Target, the bacterial large ribosomal subunit protein uL18: MRDKKKRKEELSEKRKKRVREKVKGNSLKPRLTVYKSLNHIYAQLIDDEEQSTLLGASSLSPEIRKSLNDKQNKTQISKTVGNYVAKLAKEKGIILVVFDRNRYRYHGRIRSLAEGAREGGLKF

Starting binder, a nanobody (VHH): QVQLVESGGGLVQPGRSLRLSCAASGYTISGALVAWYRQAPGKQRELVASILLGGLTLYADSVKGRFTISRDNGKNTVYLQMNSLKPEDTAVYYCNVPDYDYWGQGTQVTVSS

Predicted complex (target, then binder):
């Protein structure tokens, strides 16, 4: 029979382990994180050690909106965002990243963004 | 019915600070994508800052390091802290929920000697 203190410690360690399994990046290999809302998508390169955003872009970014036309769907726009993030990363000398899909499945807009980023020169 | 009400604008001298607020009603913004835009006279409306679920933020290059977007979920409110204001920051500032194209009426910020 396990006592309450030992069980509590085991549960605490599981919570800590779950937190440690989160994707993390640094200034040499930043975390490429993605977020999507109903109609928009964002991508950012994060330095988790400095807790800072190195760069980012979205379907709201003016550079991307200038390149869009009425025929592009959310998936095509997501690929464009990925390409643009890769361009910004290359200008800062960043090639290697760790991809963080958050809670999203790797398909649809998320996959298109990642494919765009790879096409633009990022490796992950 | 969704309403976004901006406040906190005014006339200030260069180098000073203002904090804008966007209070939402009829819509819960705690998990939403929220953005601040601004429009100066004779110019196109431009994105200033946005805040994502989880607190991630994105800023226009012209305001990085000076402006900070944040939210208070308990008050259903988003803020824009504007430090080191410059005359080129003069504009009407709008709160926006991009997914549904909700806009506030705007609040004027004037930075002048």
């Amino acid at each position: 029979m396990r006592d309450k203190k030992k069980r509590k410690e085991e549960l605490s360690e599981k919570r800590k382990k779950r937190v440690r399994e989160k994707v993390k990046g640094n200034s040499l290999k930043p975390r490429l994180t993605v977020y999507k809302s109903l109609n928009h998508i964002y991508a950012q390169l994060i330095d988790d050690e400095e807790q800072s955003t190195l760069l980012g872009a979205s379907s709201l970014s003016p550079e991307i909106r200038k390149s869009l036309n009425d025929k592009q769907n959310k998936t095509q726009i997501s690929k464009t965002v990925g390409n643009y993030v890769a361009k910004l990363a290359k200008e800062k000398g960043i090639i290697l990243v760790v991809f963080d899909r958050n809670r999203y499945r790797y398909h649809g807009r998320i996959r298109s963004l990642a494919e765009g980023a790879r096409e633009g020169g990022l490796k992950f | 019915q969704v309403q976004l009400v901006e406040s906190g604008g005014g006339l200030v001298q260069p180098g000073r600070s203002l904090r804008l607020s966007c209070a939402a009603s009829g819509y819960t913004i705690s998990g939403a994508l929220v953005a601040w835009y601004r429009q100066a006279p004779g110019k196109q409306r431009e994105l200033v800052a946005s805040i994502l679920l989880g607190g991630l933020t994105l800023y226009a290059d012209s305001v990085k390091g000076r402006f900070t977007i944040s939210r208070d979920n308990g008050k259903n409110t988003v803020y824009l802290q504007m430090n080191s204001l410059k005359p080129e920051d003069t504009a009407v500032y709008y709160c926006n929920v991009p997914d549904y194209d909700y806009w506030g009426q705007g609040t004027q910020v004037t930075v002048s000697s």

The site on the target combined strand residues, including Tyr35, Tyr42, Gln44 and Gly56 to Ser58, with loop residues, including Ser37 to His40 and Leu60. The nanobody is numbered sequentially, not by an antibody scheme. All structures and binding effects described here were computed, and none was measured in a laboratory. Each variant was built on and compared with the template, the best design up to that point.

The first variant changed binder Leu52 to Phe in CDR2 and Asp99 to Glu in CDR3. Leu52 had packed on target Tyr35 and Tyr42. Asp99 had hydrogen-bonded to target Ser37, made backbone hydrogen bonds with Asn39 and rested against Leu38. Together the swaps sharply lowered predicted affinity, leaving no reliable pose. Both added bulk, so either could have upset the fit.

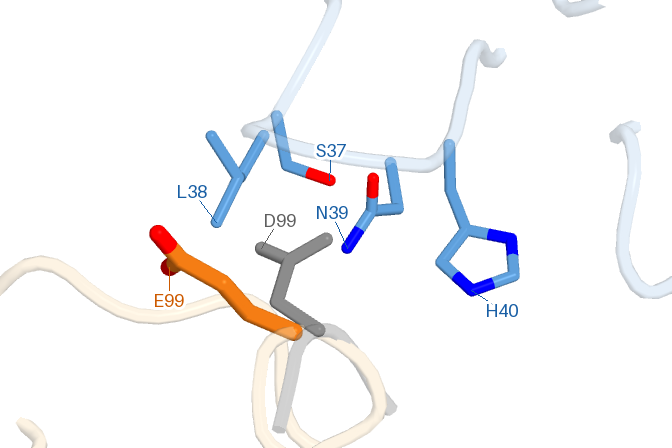
Asp99 to Glu, overlaid on the template's pose by target Ser37 to His40, with the old side chain gray, the new one orange and target residues blue. These views use one predicted model apiece and draw its polar contacts as dashes; the text goes by what most predictions agree on, which may be fewer bonds.

The next paired Leu33 to Pro in CDR1 with Leu58 to Phe in CDR2. Leu33 had lain against target Ser37, His40 and Tyr42, and Leu58 against target Tyr42, Gly56 and Ala57. When this pair was modeled, the complex was strongly destabilized and its arrangement became uncertain. Proline may have strained the backbone, or the rigid ring may have fitted poorly against the target's strands.

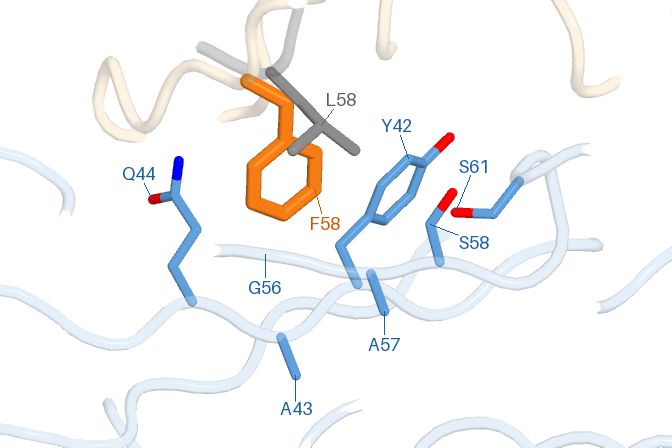
Leu58 to Phe, near target Tyr42, Gln44, Gly56, Ala57 and Ser58.

Two CDR2 swaps followed, Ser50 to Asn and Leu56 to Met. Ser50 had packed on and hydrogen-bonded to target Tyr42, while Leu56 had only grazed target Thr33 and Gln44. The variant showed a loss of predicted affinity and could not be placed with confidence. Asn can hydrogen-bond too, but its longer reach may not have suited Tyr42; the methionine's share is unknown.

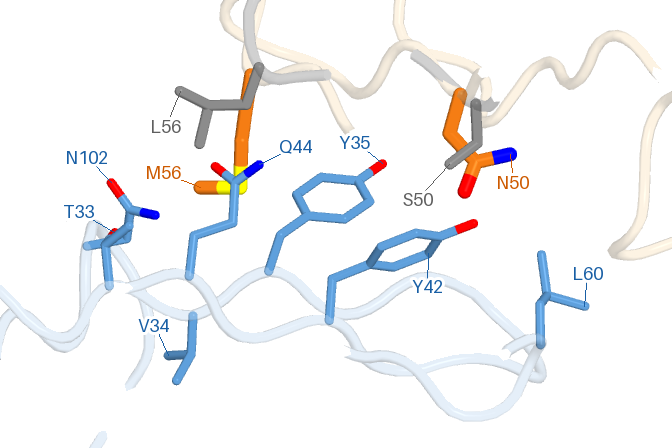
Leu56 to Met and Ser50 to Asn, with target Thr33, Tyr35, Tyr42 and Gln44.

Gly31 to Phe in CDR1 came with Ser50 to Phe. Gly31 had just brushed target Tyr35, and Ser50 had held its hydrogen bond to Tyr42. The prediction amounted to a large loss for binding, with no trustworthy pose. Two large rings had replaced very small residues, which suggested crowding, and Phe50 had no hydroxyl to offer Tyr42.

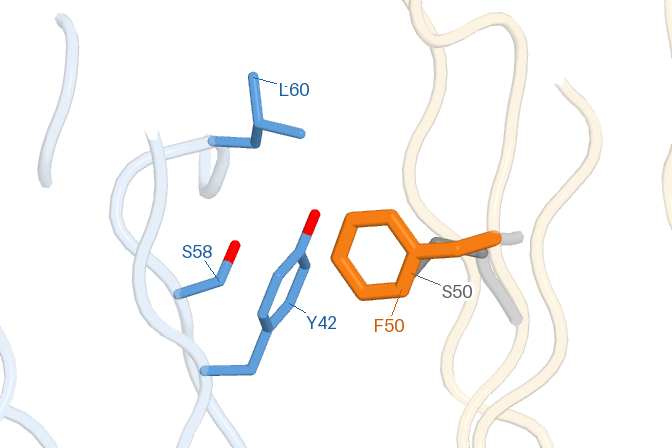
Ser50 to Phe, near target Tyr42, Ser58 and Leu60.

Ser50 to Lys was then combined with Asp99 to Glu, changing the partners of target Tyr42 and of the Ser37 to Asn39 loop. These swaps greatly reduced predicted affinity, and no clear binding mode emerged. Each lengthened a short hydrogen-bonding side chain, possibly carrying its polar tip past its partner.

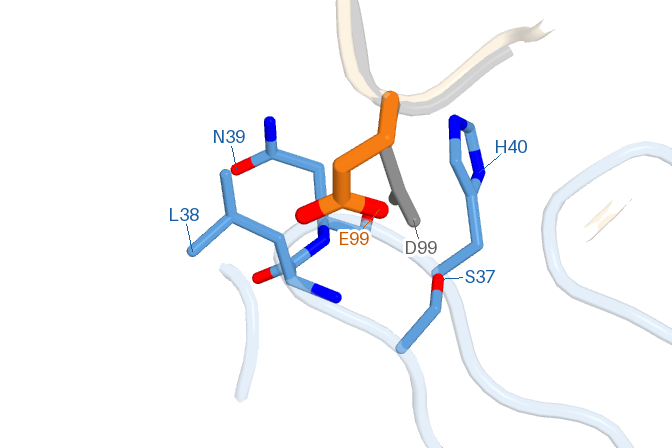
Asp99 to Glu, overlaid on the template's pose beside target Ser37, Leu38, Asn39 and His40.

Another variant took Leu58 to Arg and Asp99 to Ile. The leucine had covered target Tyr42, Gly56 and Ala57, and the aspartate had bonded to Ser37 and Asn39. The modeled complex was much less stable, and its geometry was unresolved. Arg brought charge to a largely nonpolar contact and Ile removed side-chain hydrogen bonding from a polar one, either a plausible cause.

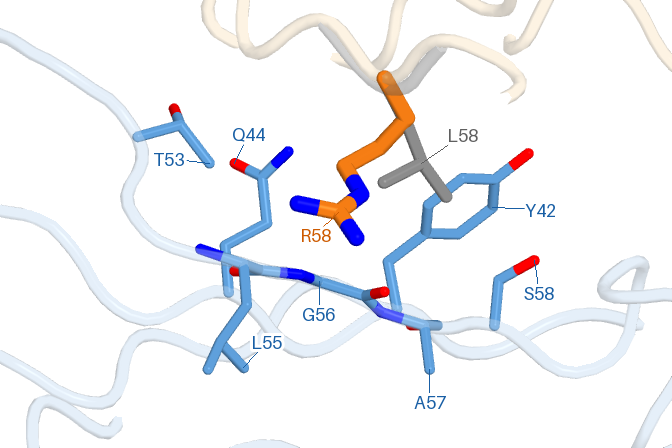
Leu58 to Arg, overlaid on the template's pose near target Tyr42, Gln44, Gly56 and Ala57.

Leu33 to Ala and Leu58 to Val shortened two binder residues that had both touched target Tyr42, the first also reaching Ser37 and His40, the second Gly56 and Ala57. Predicted affinity fell steeply, and the binder found no convincing position. The smaller side chains probably left gaps around Tyr42.

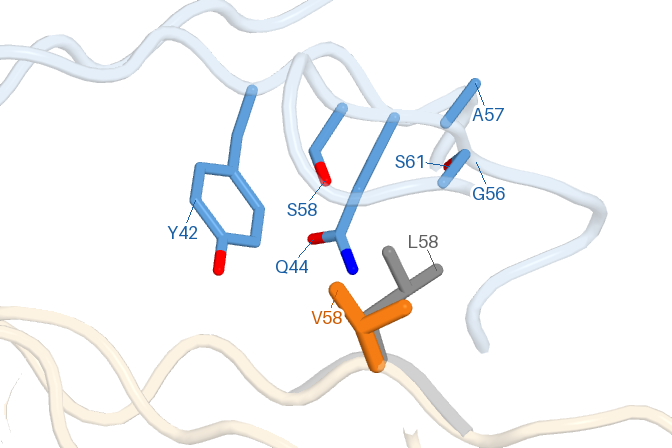
Leu58 to Val, overlaid on the template's pose by target Tyr42, Gly56 and Ala57.

Leu58 to Val was next paired with Gly31 to Glu. Leu58 had packed on target Tyr42, Gly56 and Ala57, whereas Gly31 had scarcely met Tyr35. This counted as a major loss for predicted binding, again without a dependable pose. Its shared valine with the previous variant pointed to insufficient reach at position 58, though neither variant isolated that swap.

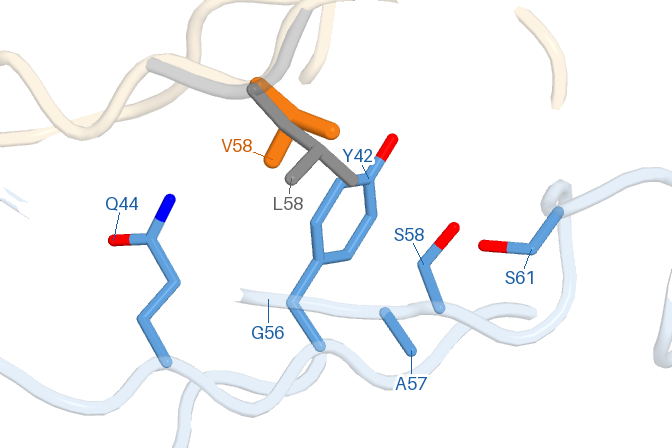
Leu58 to Val, overlaid on the template's pose with target Tyr42, Gln44, Gly56 and Ala57.

Asp99 to Tyr was tried alone, at the position that had engaged target Ser37, Leu38 and Asn39. It drastically lowered predicted affinity, and the pose became uncertain. A compact carboxylate suits a loop offering hydroxyl and backbone hydrogen-bond donors, and a bulky phenol probably could not reproduce that geometry.

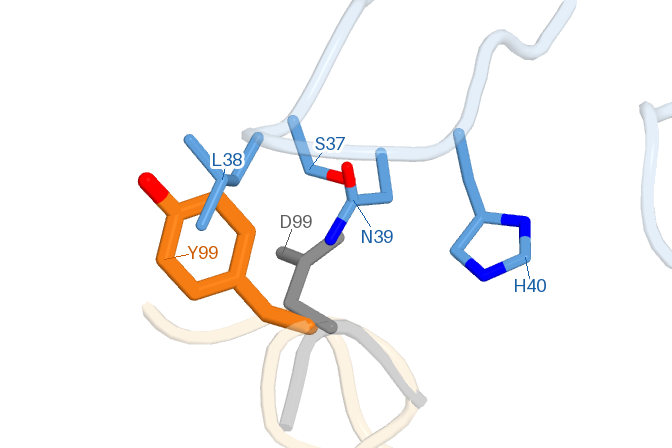
Asp99 to Tyr, overlaid on the template's pose at target Ser37 to His40.

Leu52 to Ile changed the branching of the side chain that had packed on target Tyr35 and Tyr42. When it was modeled, the complex was stabilized, and this variant became the template. Ile52 kept both tyrosine contacts, while binder Leu33 gained target Leu60 and binder Leu58 gained target Ser58. The new shape may have let the whole face settle more closely without adding bulk.

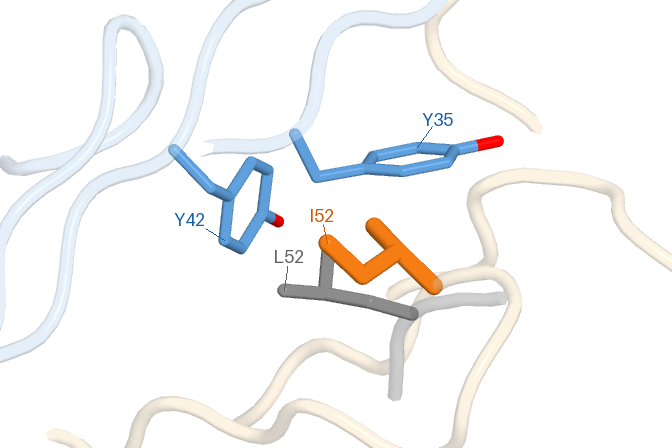
Leu52 to Ile, with target Tyr35 and Tyr42.

On that template, Leu33 to Val was joined by Leu53 to Met in CDR2. Leu33 had touched target His40, Tyr42 and Leu60, and Leu53 had leaned on Tyr35. The variant registered a loss of predicted affinity. Met53 still met Tyr35, but Val33 retained only Tyr42. Binder Ser50 also lost its packing and hydrogen bond with Tyr42, and Leu58 lost target Ala57. This pattern suggested that valine was too short to support the surrounding contacts.

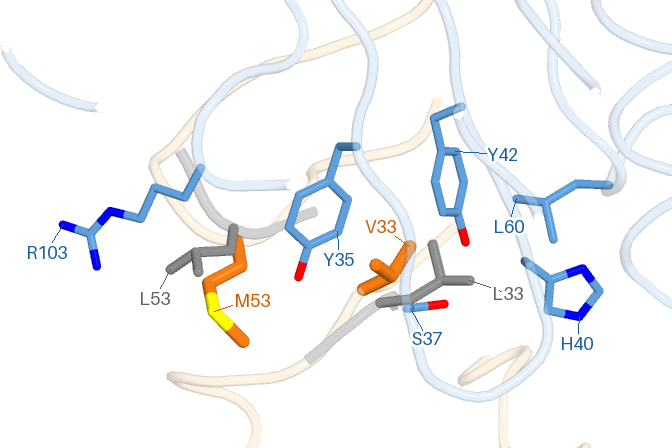
Leu33 to Val and Leu53 to Met, with target Tyr35, His40, Tyr42 and Leu60.

Leu56 to Asn altered a binder residue that by then packed on target Thr33, Tyr35 and Gln44. It was a large loss for predicted binding, and no credible pose remained. Asn is close to Leu in size but polar, so the position probably needed a nonpolar surface against Tyr35.

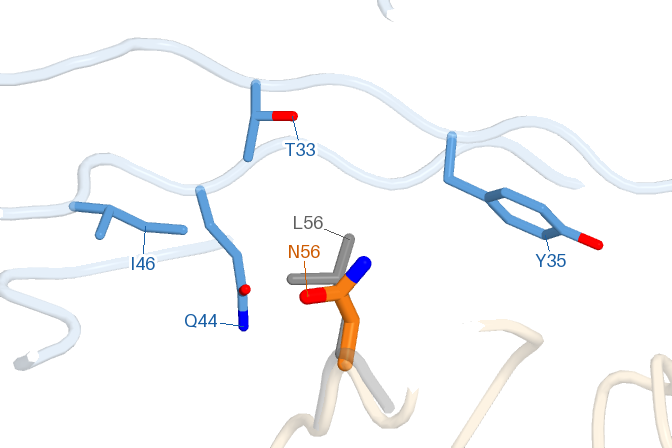
Leu56 to Asn, overlaid on the template's pose near target Thr33, Tyr35 and Gln44.

Leu53 to Met was then combined with Leu56 to Ile. Both leucines had rested on target Tyr35, with Leu56 also touching Thr33 and Gln44. The pair raised predicted affinity, and both swaps entered the template. Ile56 kept Tyr35 and Gln44 but not Thr33, while Met53 only skimmed Tyr35, Lys36 and Tyr104. These lighter contacts did not explain the gain, and neither swap could be credited alone.

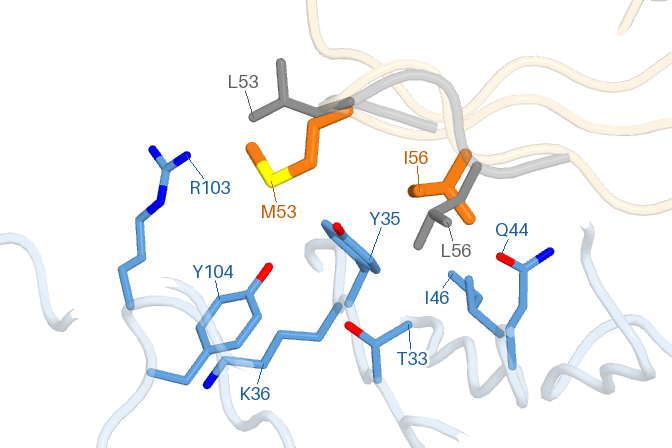
Leu56 to Ile and Leu53 to Met, with target Tyr35, Lys36, Gln44 and Tyr104.

Gly54 to Tyr and Leu58 to Met both fell in CDR2. Gly54 had made no consistent target contact, and Leu58 had packed on target Tyr42, Gln44, Gly56 and Ala57. In the model the complex was stabilized, so both were carried forward. Tyr54 packed on target Tyr35, and Met58 added target Ser58 to the leucine's contacts. The extra aromatic surface, methionine's flexible reach along the strand, or both may have helped.

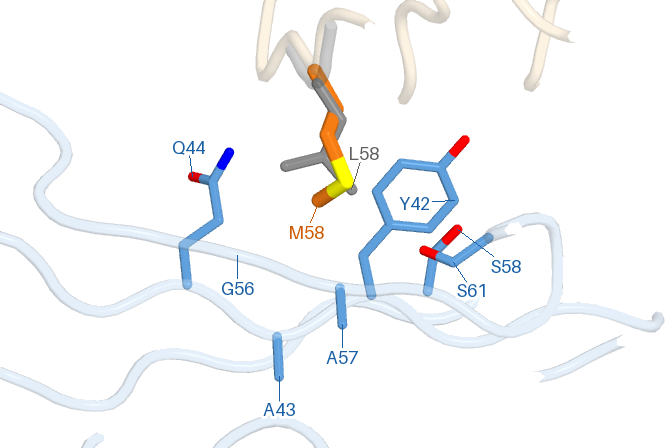
Leu58 to Met, near target Tyr42, Gln44, Gly56, Ala57 and Ser58.

Gly31 to Asn changed a CDR1 position that had no lasting target contact in this template. Predicted affinity stayed about level, and the template kept its glycine. Asn31 made no regular contact either, which probably explained the small effect.

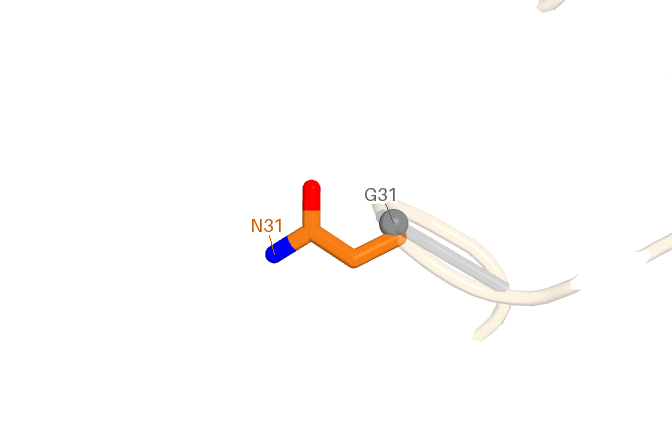
Gly31 to Asn, with no target residue close enough to be drawn.

Leu33 to Ala was paired with Asp99 to Phe. Leu33 had spanned target Ser37, His40, Tyr42 and Leu60, and Asp99 had retained its hydrogen bonds to Ser37 and Asn39. The computed result was a severe loss for binding, with the binder's placement unclear. Reduced packing at 33 and the missing carboxylate at 99 could each have contributed.

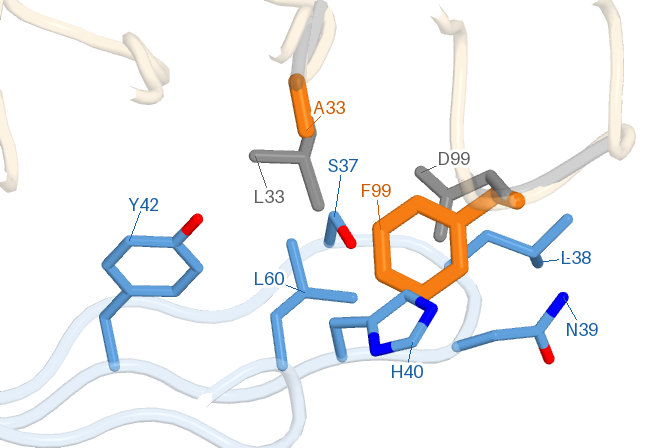
Asp99 to Phe and Leu33 to Ala, overlaid on the template's pose with target Ser37 to His40, Tyr42 and Leu60.

Asp99 to Gln and Tyr100 to Phe changed neighbors in CDR3. Both had packed on target Leu38, and Asp99 had also bonded to Ser37 and Asn39. The swaps markedly lowered predicted affinity and left no well-defined pose. Since Phe preserved the ring at 100, the longer, uncharged Gln99 was the likelier cause, though this was not tested separately.

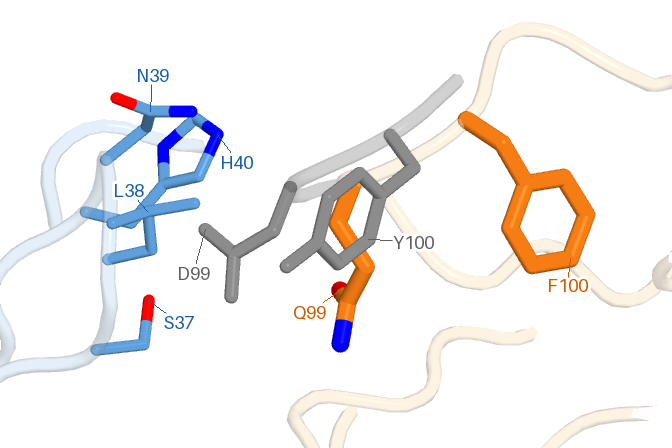
Asp99 to Gln and Tyr100 to Phe, overlaid on the template's pose by target Ser37, Leu38 and Asn39.

The best design overall carried Leu52 to Ile, Leu53 to Met, Gly54 to Tyr, Leu56 to Ile and Leu58 to Met, all in CDR2. It was predicted to bind far better than the starting nanobody, with a confidently modeled interface.

Its sequence: QVQLVESGGGLVQPGRSLRLSCAASGYTISGALVAWYRQAPGKQRELVASIIMYGITMYADSVKGRFTISRDNGKNTVYLQMNSLKPEDTAVYYCNVPDYDYWGQGTQVTVSS

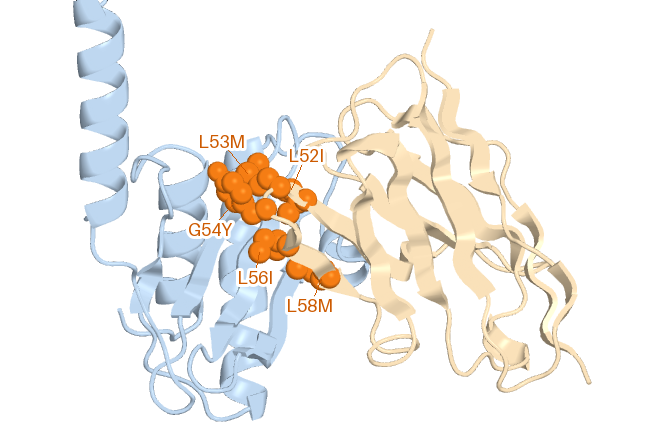
The whole final complex, with the target pale blue, the binder pale orange and side chains that differ from the start as orange spheres.

Against this target, the predictions favored nonpolar packing around Tyr35 and Tyr42, flanked by short hydrogen-bonding side chains. Binder Ile52 touched both tyrosines, Tyr54 and Ile56 covered Tyr35, and Met58 reached across target Tyr42, Gln44 and Gly56 to Ser58. Leu33 linked Tyr42 to the target's loops. Binder Leu47 and Pro98 on target Leu60, and Thr57's backbone bond to Gln44, were present but never varied.

The favored polar residues were Ser50, bonded to target Tyr42, and above all Asp99 at the Ser37 to Asn39 loop, with Tyr100 alongside on Leu38. Every variant that replaced Ser50, Asp99 or Leu33 fared worse, although most carried a second swap. The predictions argued most directly against Tyr at 99 and Asn at 56, and more tentatively against enlarging 50, shortening 33, or placing a short, aromatic or charged side chain at 58.